# Side-chain substitutions at a nanobody interface

The target is a cytoplasmic protein from Gammaproteobacteria, or possibly one domain of it.

Target sequence: MLNKLLNSFTSDFTMITMTGQSVTLSQVKMMFSQNIGTRAGLKIEIDECEVITSNEEEVVLRYREKQTQNGNSHCRWSVVIISFSDGHPRWRYLHETAISA

Starting nanobody, numbered sequentially like the target: EVQLVESGGGLVQPGGSLRLSCAASGRASNLIILGWYRQAPGKGRELVAGILSVGPNGGYADSVKGRFTISRDNAKNTLYLQMNSLRPEDTAVYYCAFNWLSFSGPPYGDFDYWGQGTLVTVSS

Folding the sequences together gives this model.
């Protein structure tokens, strides 16, 4: 499972979290390892999907994500770059911004 | 909760064409990665082509570029693979797959959803 997730990323993947942290692919692996298991009841809804720009190799998307668990919810905007080099869609970049209630 | 059913495989002569279909039910998200994969006897599963549920882009393995075309019909929840100029090395079981495009909380259990596969045999 974790290896499948890492195979969906480019080797130079980076992201900015909702709290402003810059995270590399190796740090993403550690984050997922620490959170294995108990996400029971987590619901994820995605809307407001927009293609910002694209070419033959990459697409830049913006979307809104709402997460709900145990009666609590929060929203974030995300900008993602997805690479299609060699045919495999891969995450290249993710930038998250929290939406204040 | 997503179920995928491939169809359209069969026996075809070299140089022929086939169109594979993948019907999806139980959609889990509006933003997903859709793909066709194949597995030849004695080999690992490899990507053939991939697209997103939104936007026009598709990516192809080098071995199929110019011969295969991936497409989708969102109204019918169906993914297609048009295969032209088929060669004996294209012989494989072809699978469709859907992956969630959500970073912060992938679905538990399997992140990928796969069909049962459809056999394509290219032989004279």
């Amino acid at each position: 499972m974790l290896n499948k997730l890492l195979n969906s990323f480019t080797s130079d993947f980076t992201m900015i979290t909702m709290t402003g942290q810059s995270v590399t692919l190796s740090q993403v692996k550690m984050m997922f390892s620490q959170n294995i298991g108990t996400r029971a009841g987590l619901k994820i809804e995605i809307d407001e999907c927009e293609v910002i720009t694209s070419n033959e190799e990459e697409v830049v998307l913006r979307y809104r994500e709402k997460q709900t668990q145990n009666g609590n919810s929060h929203c974030r905007w995300s900008v993602v770059i997805i690479s299609f080099s060699d045919g495999h869609p891969r995450w290249r970049y993710l930038h998250e911004t929290a939406i204040s209630a | 909760e997503v179920q995928l059913v491939e169809s359209g495989g069969g026996l075809v002569q070299p140089g022929g064409s086939l169109r594979l279909s993948c019907a999806a039910s139980g959609r889990a998200s509006n933003l997903i990665i859709l793909g066709w994969y194949r597995q030849a006897p004695g080999k690992g599963r490899e990507l053939v082509a991939g697209i997103l549920s939104v936007g026009p882009n598709g990516g192809y393995a080098d071995s199929v570029k110019g011969r295969f075309t991936i497409s989708r019909d969102n109204a019918k929840n169906t993914l297609y693979l048009q295969m032209n100029s088929l060669r004996p090395e294209d012989t494989a079981v072809y699978y469709c797959a859907f992956n969630w495009l959500s970073f912060s909380g992938p679905p538990y259990g399997d992140f990928d959803y796969w069909g049962q596969g459809t056999l394509v045999t290219v032989s004279s």

All structures and outcomes here are predictions from modelling, and none has been checked by experiment.

## Step 1: L52G/S102R

L52G/S102R is far inferior to the starting design by the score. In that parent, L52 in CDR2 packs against target F84, and S102 in CDR3 hydrogen-bonds to target E65. Glycine removes a hydrophobic side chain, and arginine replaces a small hydroxyl with a long, charged group. The variant has no reliable placement, so its contacts cannot be read.

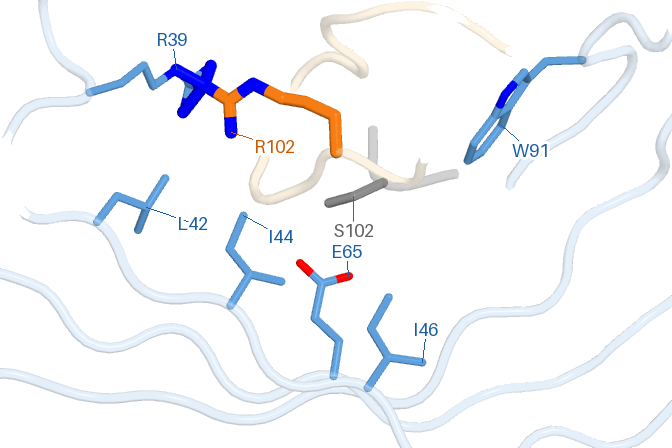
S102R with target I44, E65 and W91, showing the old side chain in gray, the new in orange and target residues in blue. Throughout, dashed lines are the polar contacts of just the one model drawn; a bond that most other predictions lack is treated as absent in the text.

## Step 2: F103L/D110N

F103L/D110N performs about as well as the parent. F103 in CDR3 fills a hydrophobic patch formed by target F9, F13, M15, V28, F32, W91 and L94. Leucine keeps all but V28, suggesting that a ring is not essential. D110 only grazes target M1, and asparagine finds no steady partner. The nanobody shifts, gaining contacts with target L5 and I46 but losing the salt bridge from its D112 to target K4.

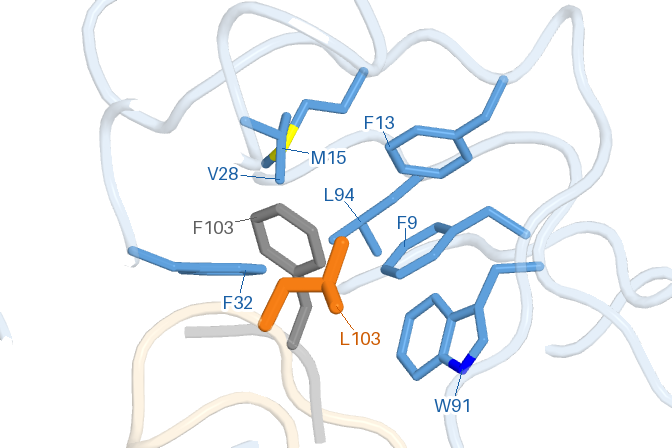
F103L with target F9, F13, V28, F32 and W91.

## Step 3: G55P/G59N

G55P/G59N underperforms in silico. These CDR2 glycines lie at the edge of contact, G55 by target V51 and G59 by target F84 and G87. The variant's position is uncertain. Glycine permits tight approaches and unusual backbone angles, either of which may matter here.

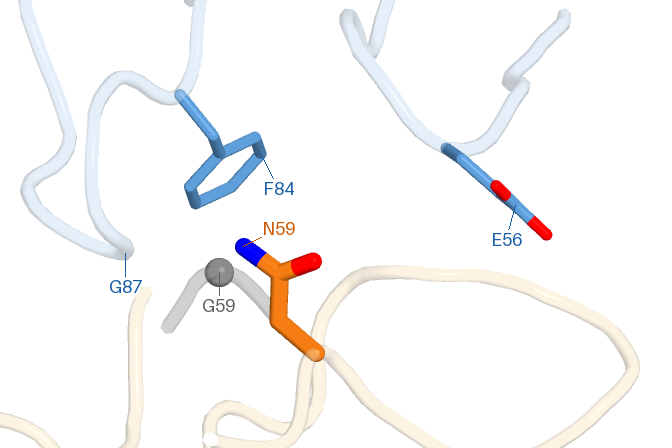
G59N with target E56, F84 and G87.

## Step 4: S102K/F103M

With S102K/F103M, the score is essentially unchanged. Lysine gives up the hydrogen bond to target E65, and methionine covers only F9, F13 and V28 of the target's patch. The nanobody shifts so that its L52 and V54 reach target V59 and C49, which may compensate.

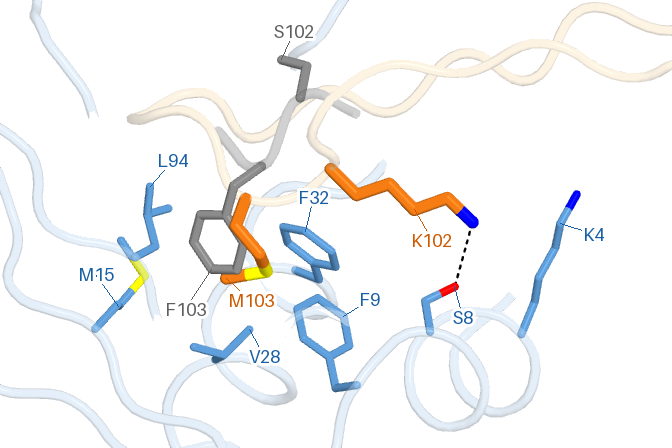
F103M/S102K with target K4, F9, V28 and F32.

## Step 5: N57D/G109S

The modelled interface deteriorates with N57D/G109S. N57 in CDR2 hydrogen-bonds to the backbone of target N55 and rests on target F84, while G109 in CDR3 just brushes target M1. Aspartate cannot donate a side-chain hydrogen bond and brings negative charge near target E56 and E58. That is only a possible explanation, since no dependable pose emerges.

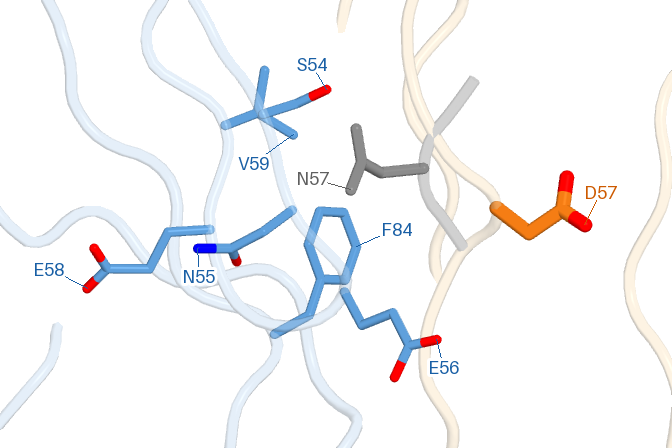
N57D with target N55, E56, E58 and F84.

## Step 6: S104A/G105A

S104A/G105A neither outperforms nor underperforms the parent. Position 104 in CDR3 loses its hydrogen bond to target Q67 and makes one through its backbone to target R39. Position 105 stays in marginal contact with target I44. The serine hydroxyl appears dispensable.

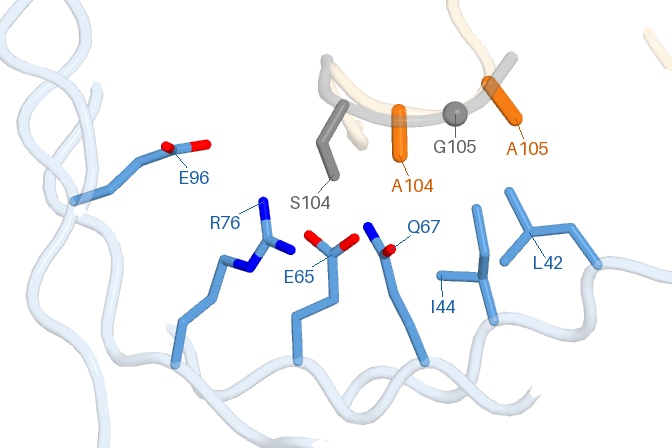
S104A/G105A with target L42, I44, E65 and Q67.

## Step 7: G55A/S102D

G55A/S102D is inferior by the score. Aspartate puts a carboxylate where serine bonded to target E65, inviting repulsion, and alanine again replaces the glycine near target V51. The model cannot place this variant with confidence, and either substitution could be responsible.

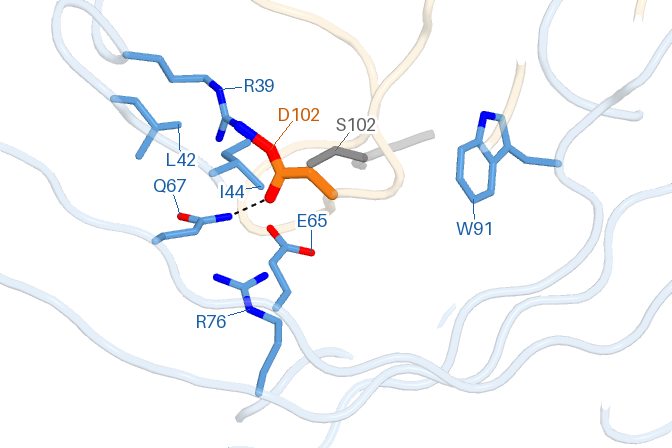
S102D with target R39, E65, Q67 and W91.

## Step 8: P106I/P107L

P106I/P107L outperforms the parent in silico and replaces it. Neither CDR3 proline had a steady partner. Now I106 packs against target F9 and W91, and L107 against target M31 and F32, taking over F32 from the nanobody's F103. The backbone of its L101 also gains a hydrogen bond to target Y63. Wider coverage of the hydrophobic patch probably explains the gain, though removing prolines also frees the loop.

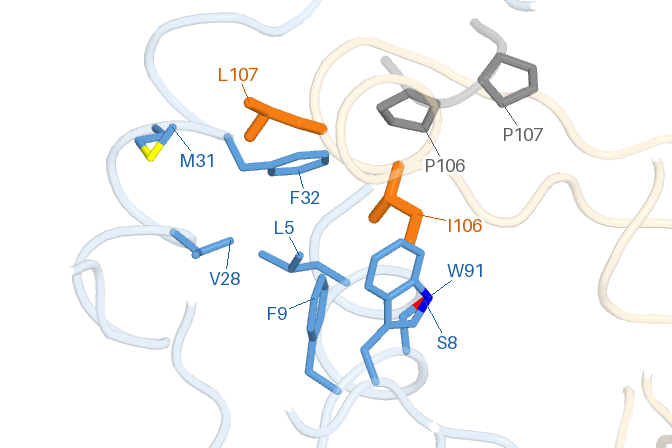
P106I/P107L with target F9, M31, F32 and W91.

## Step 9: N30S/F111Y

N30S/F111Y leaves the modelled interface about as good as the parent's. In CDR1, position 30 trades packing on target I46 for a hydrogen bond to its backbone. In CDR3, tyrosine keeps phenylalanine's contact with target I44 and adds a hydrogen bond to the backbone of target L42. The contacts do not explain why these bonds bring no net gain.

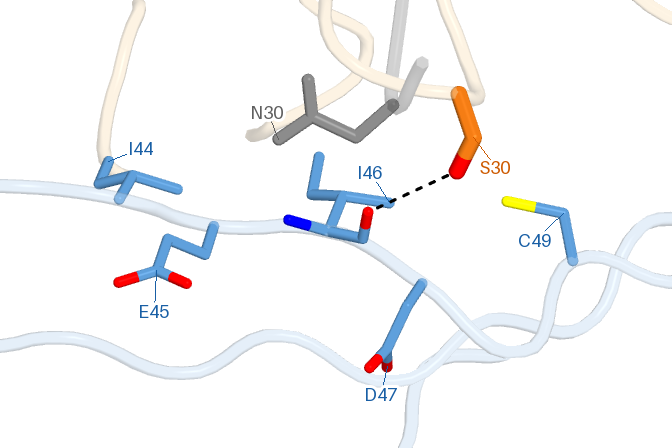
N30S with target I44, E45 and I46.

## Step 10: G58T/F111Y

G58T/F111Y is superior by the score and becomes the parent. Y111 again rests on target I44 and reaches the target's L42 backbone with its hydroxyl. T58 in CDR2, like the glycine before it, scarcely meets target F84, but the nanobody's L52 moves from target V59 to I82. Since F111Y also appeared in a neutral pair, tyrosine alone cannot be credited.

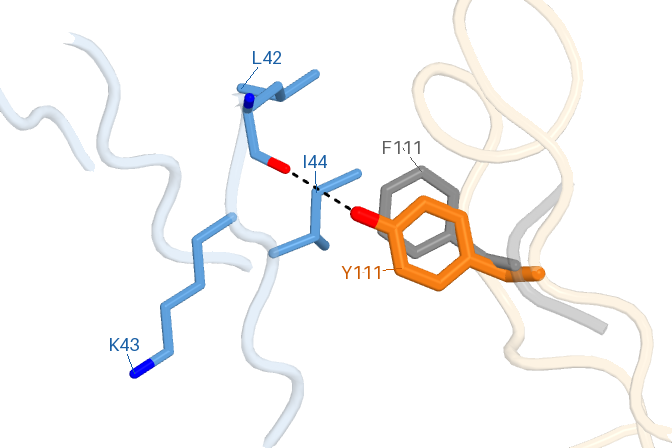
F111Y with target L42, K43 and I44.

## Step 11: G59L/I106Y

With G59L/I106Y, the modelled interface deteriorates. L59 packs on target F84, G87 and H88, but a backbone hydrogen bond between the nanobody's Y60 and target G87 disappears. Y106 keeps target W91 and exchanges F9 for L5 and F32, while the nanobody's F103 loses target F13. The added bulk may displace well-seated neighbours.

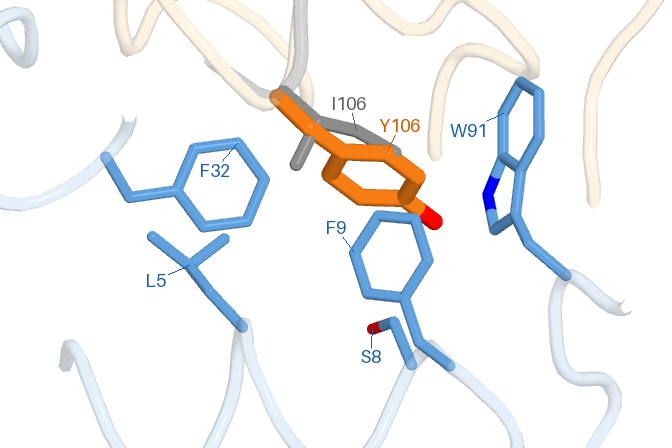
I106Y with target L5, F9, F32 and W91.

## Step 12: S102T/S104A

S102T/S104A is level with the parent by the score. Threonine retains a hydroxyl and preserves both the hydrogen bond to target E65 and packing on target I44. Alanine drops the bond to target Q67, and the nanobody's L101 loses its bond to target Y63, at no evident net cost.

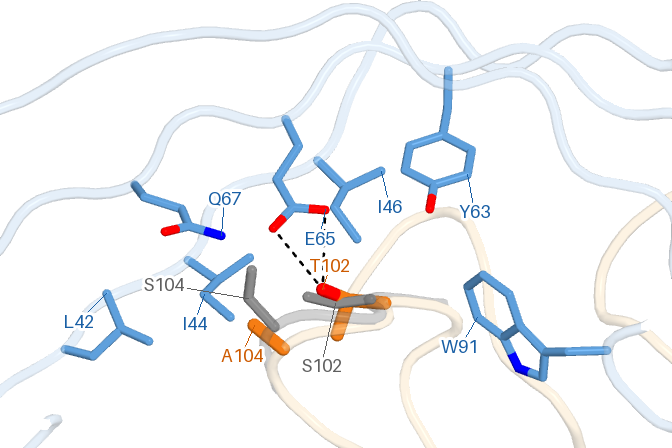
S102T/S104A with target I44, Y63, E65 and Q67.

## Step 13: N57S/I106V

N57S/I106V underperforms in silico. Serine still touches target F84 but loses asparagine's hydrogen bonds to the backbone of target N55 and E56, probably because it is too short. Valine keeps target F9 and W91 and adds L5. The visible loss is thus mainly in CDR2, where L52 also leaves target I82.

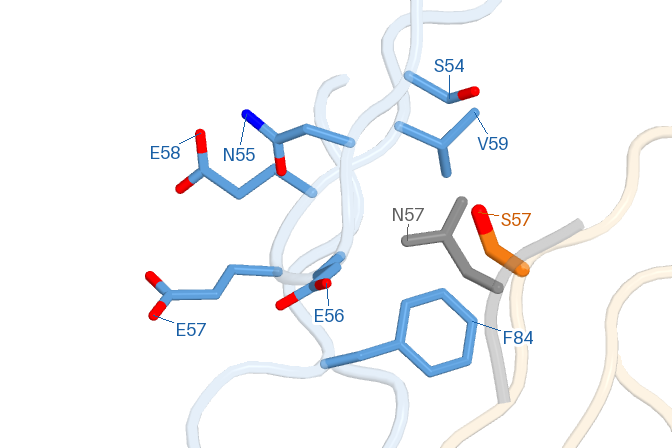
N57S with target N55, E56 and F84.

## Step 14: V54Y/G59L

V54Y/G59L proves inferior to the parent by the score. In CDR2, position 54 moves from target V51 to C49, and L59 lies against target G87 and H88. The nanobody's L31 loses target C49 and Y63, and its L52 trades target I82 for V59. Every pair replacing G59 has underperformed, hinting that glycine suits this spot.

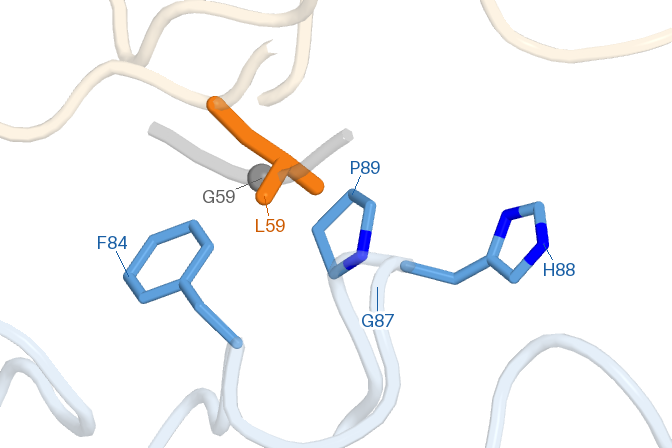
G59L with target F84, G87 and H88.

## Step 15: N57R/S102V

The modelled interface deteriorates sharply with N57R/S102V. Arginine keeps the hydrogen bonds to the target's N55 and E56 backbone and extends its packing. Valine cannot bond to target E65 and moves from target I44 to I46 and Y63. Elsewhere, the nanobody's R27 approaches the like-charged target K43. Repulsion and the missing hydroxyl may contribute, but the pair in step 4 tolerated losing that hydroxyl, so the size of the drop is not fully explained.

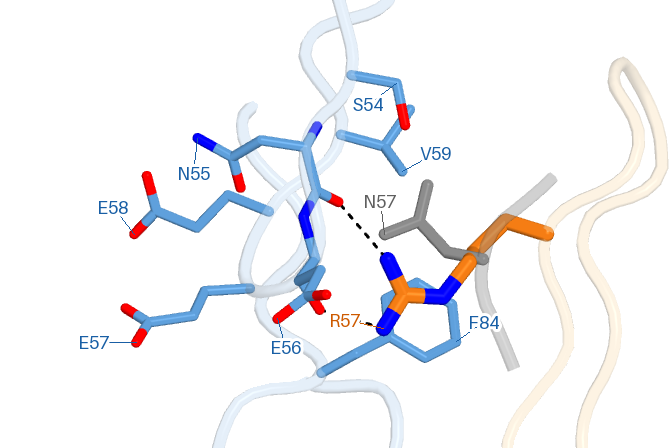
N57R with target N55, E56, V59 and F84.

## Step 16: W100L/S104A

W100L/S104A outperforms the parent in silico and is kept. In the parent, W100 in CDR3 only skims target I44, whereas the smaller, branched leucine settles against both I44 and I46. A104 gives up the bond to target Q67, while the nanobody's F103 and I106 gain target M31 and S8. Earlier pairs containing S104A were neutral, which points toward leucine, although it is never tested alone.

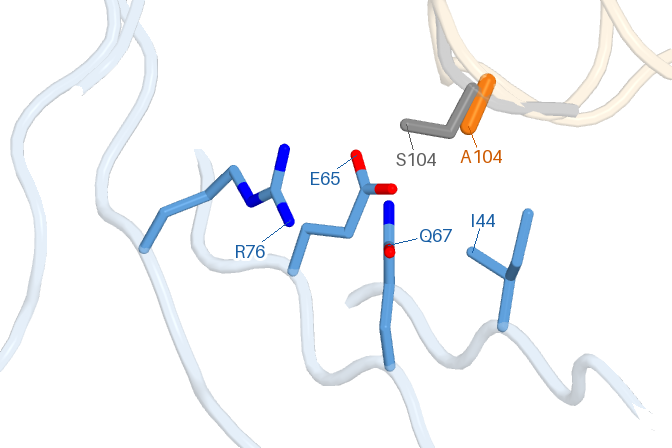
S104A with target I44, E65 and Q67.

## The resulting design

The best design carries G58T/W100L/S104A/P106I/P107L/F111Y. It is far superior to the start by the score, and its interface is predicted with confidence.

Final sequence: EVQLVESGGGLVQPGGSLRLSCAASGRASNLIILGWYRQAPGKGRELVAGILSVGPNTGYADSVKGRFTISRDNAKNTLYLQMNSLRPEDTAVYYCAFNLLSFAGILYGDYDYWGQGTLVTVSS

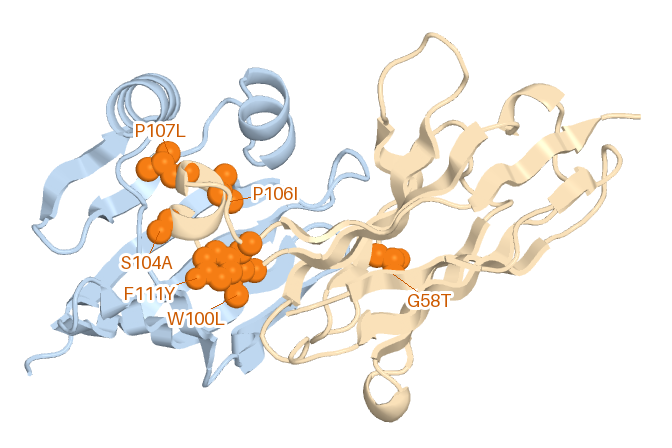
The whole final complex, with the target pale blue, the nanobody pale orange and side chains that differ from the start as orange spheres.

## What the target wants from a binder

The predictions favor a hydrophobic CDR3 spread over the target's patch around F9, F13, M31, F32 and W91. The nanobody's F103 sits at its centre, with leucine or methionine tolerated, supported by L101, I106 and L107. L100 suits target I44 and I46.

At the rim, the models favor serine or threonine at nanobody position 102 for target E65, and Y111 for the target's L42 backbone. Salt bridges join the nanobody's D110 and D112 to target R39 and K4. In CDR2, L52 and N57 rest on target F84, with N57 also bonding to the target's N55 backbone.

Because substitutions come in pairs, the cautions are tentative. The predictions argue against replacing the nanobody's G55, G59 or N57, stripping the side chain from L52, placing arginine, aspartate or valine at 102, and exchanging I106 for tyrosine or valine.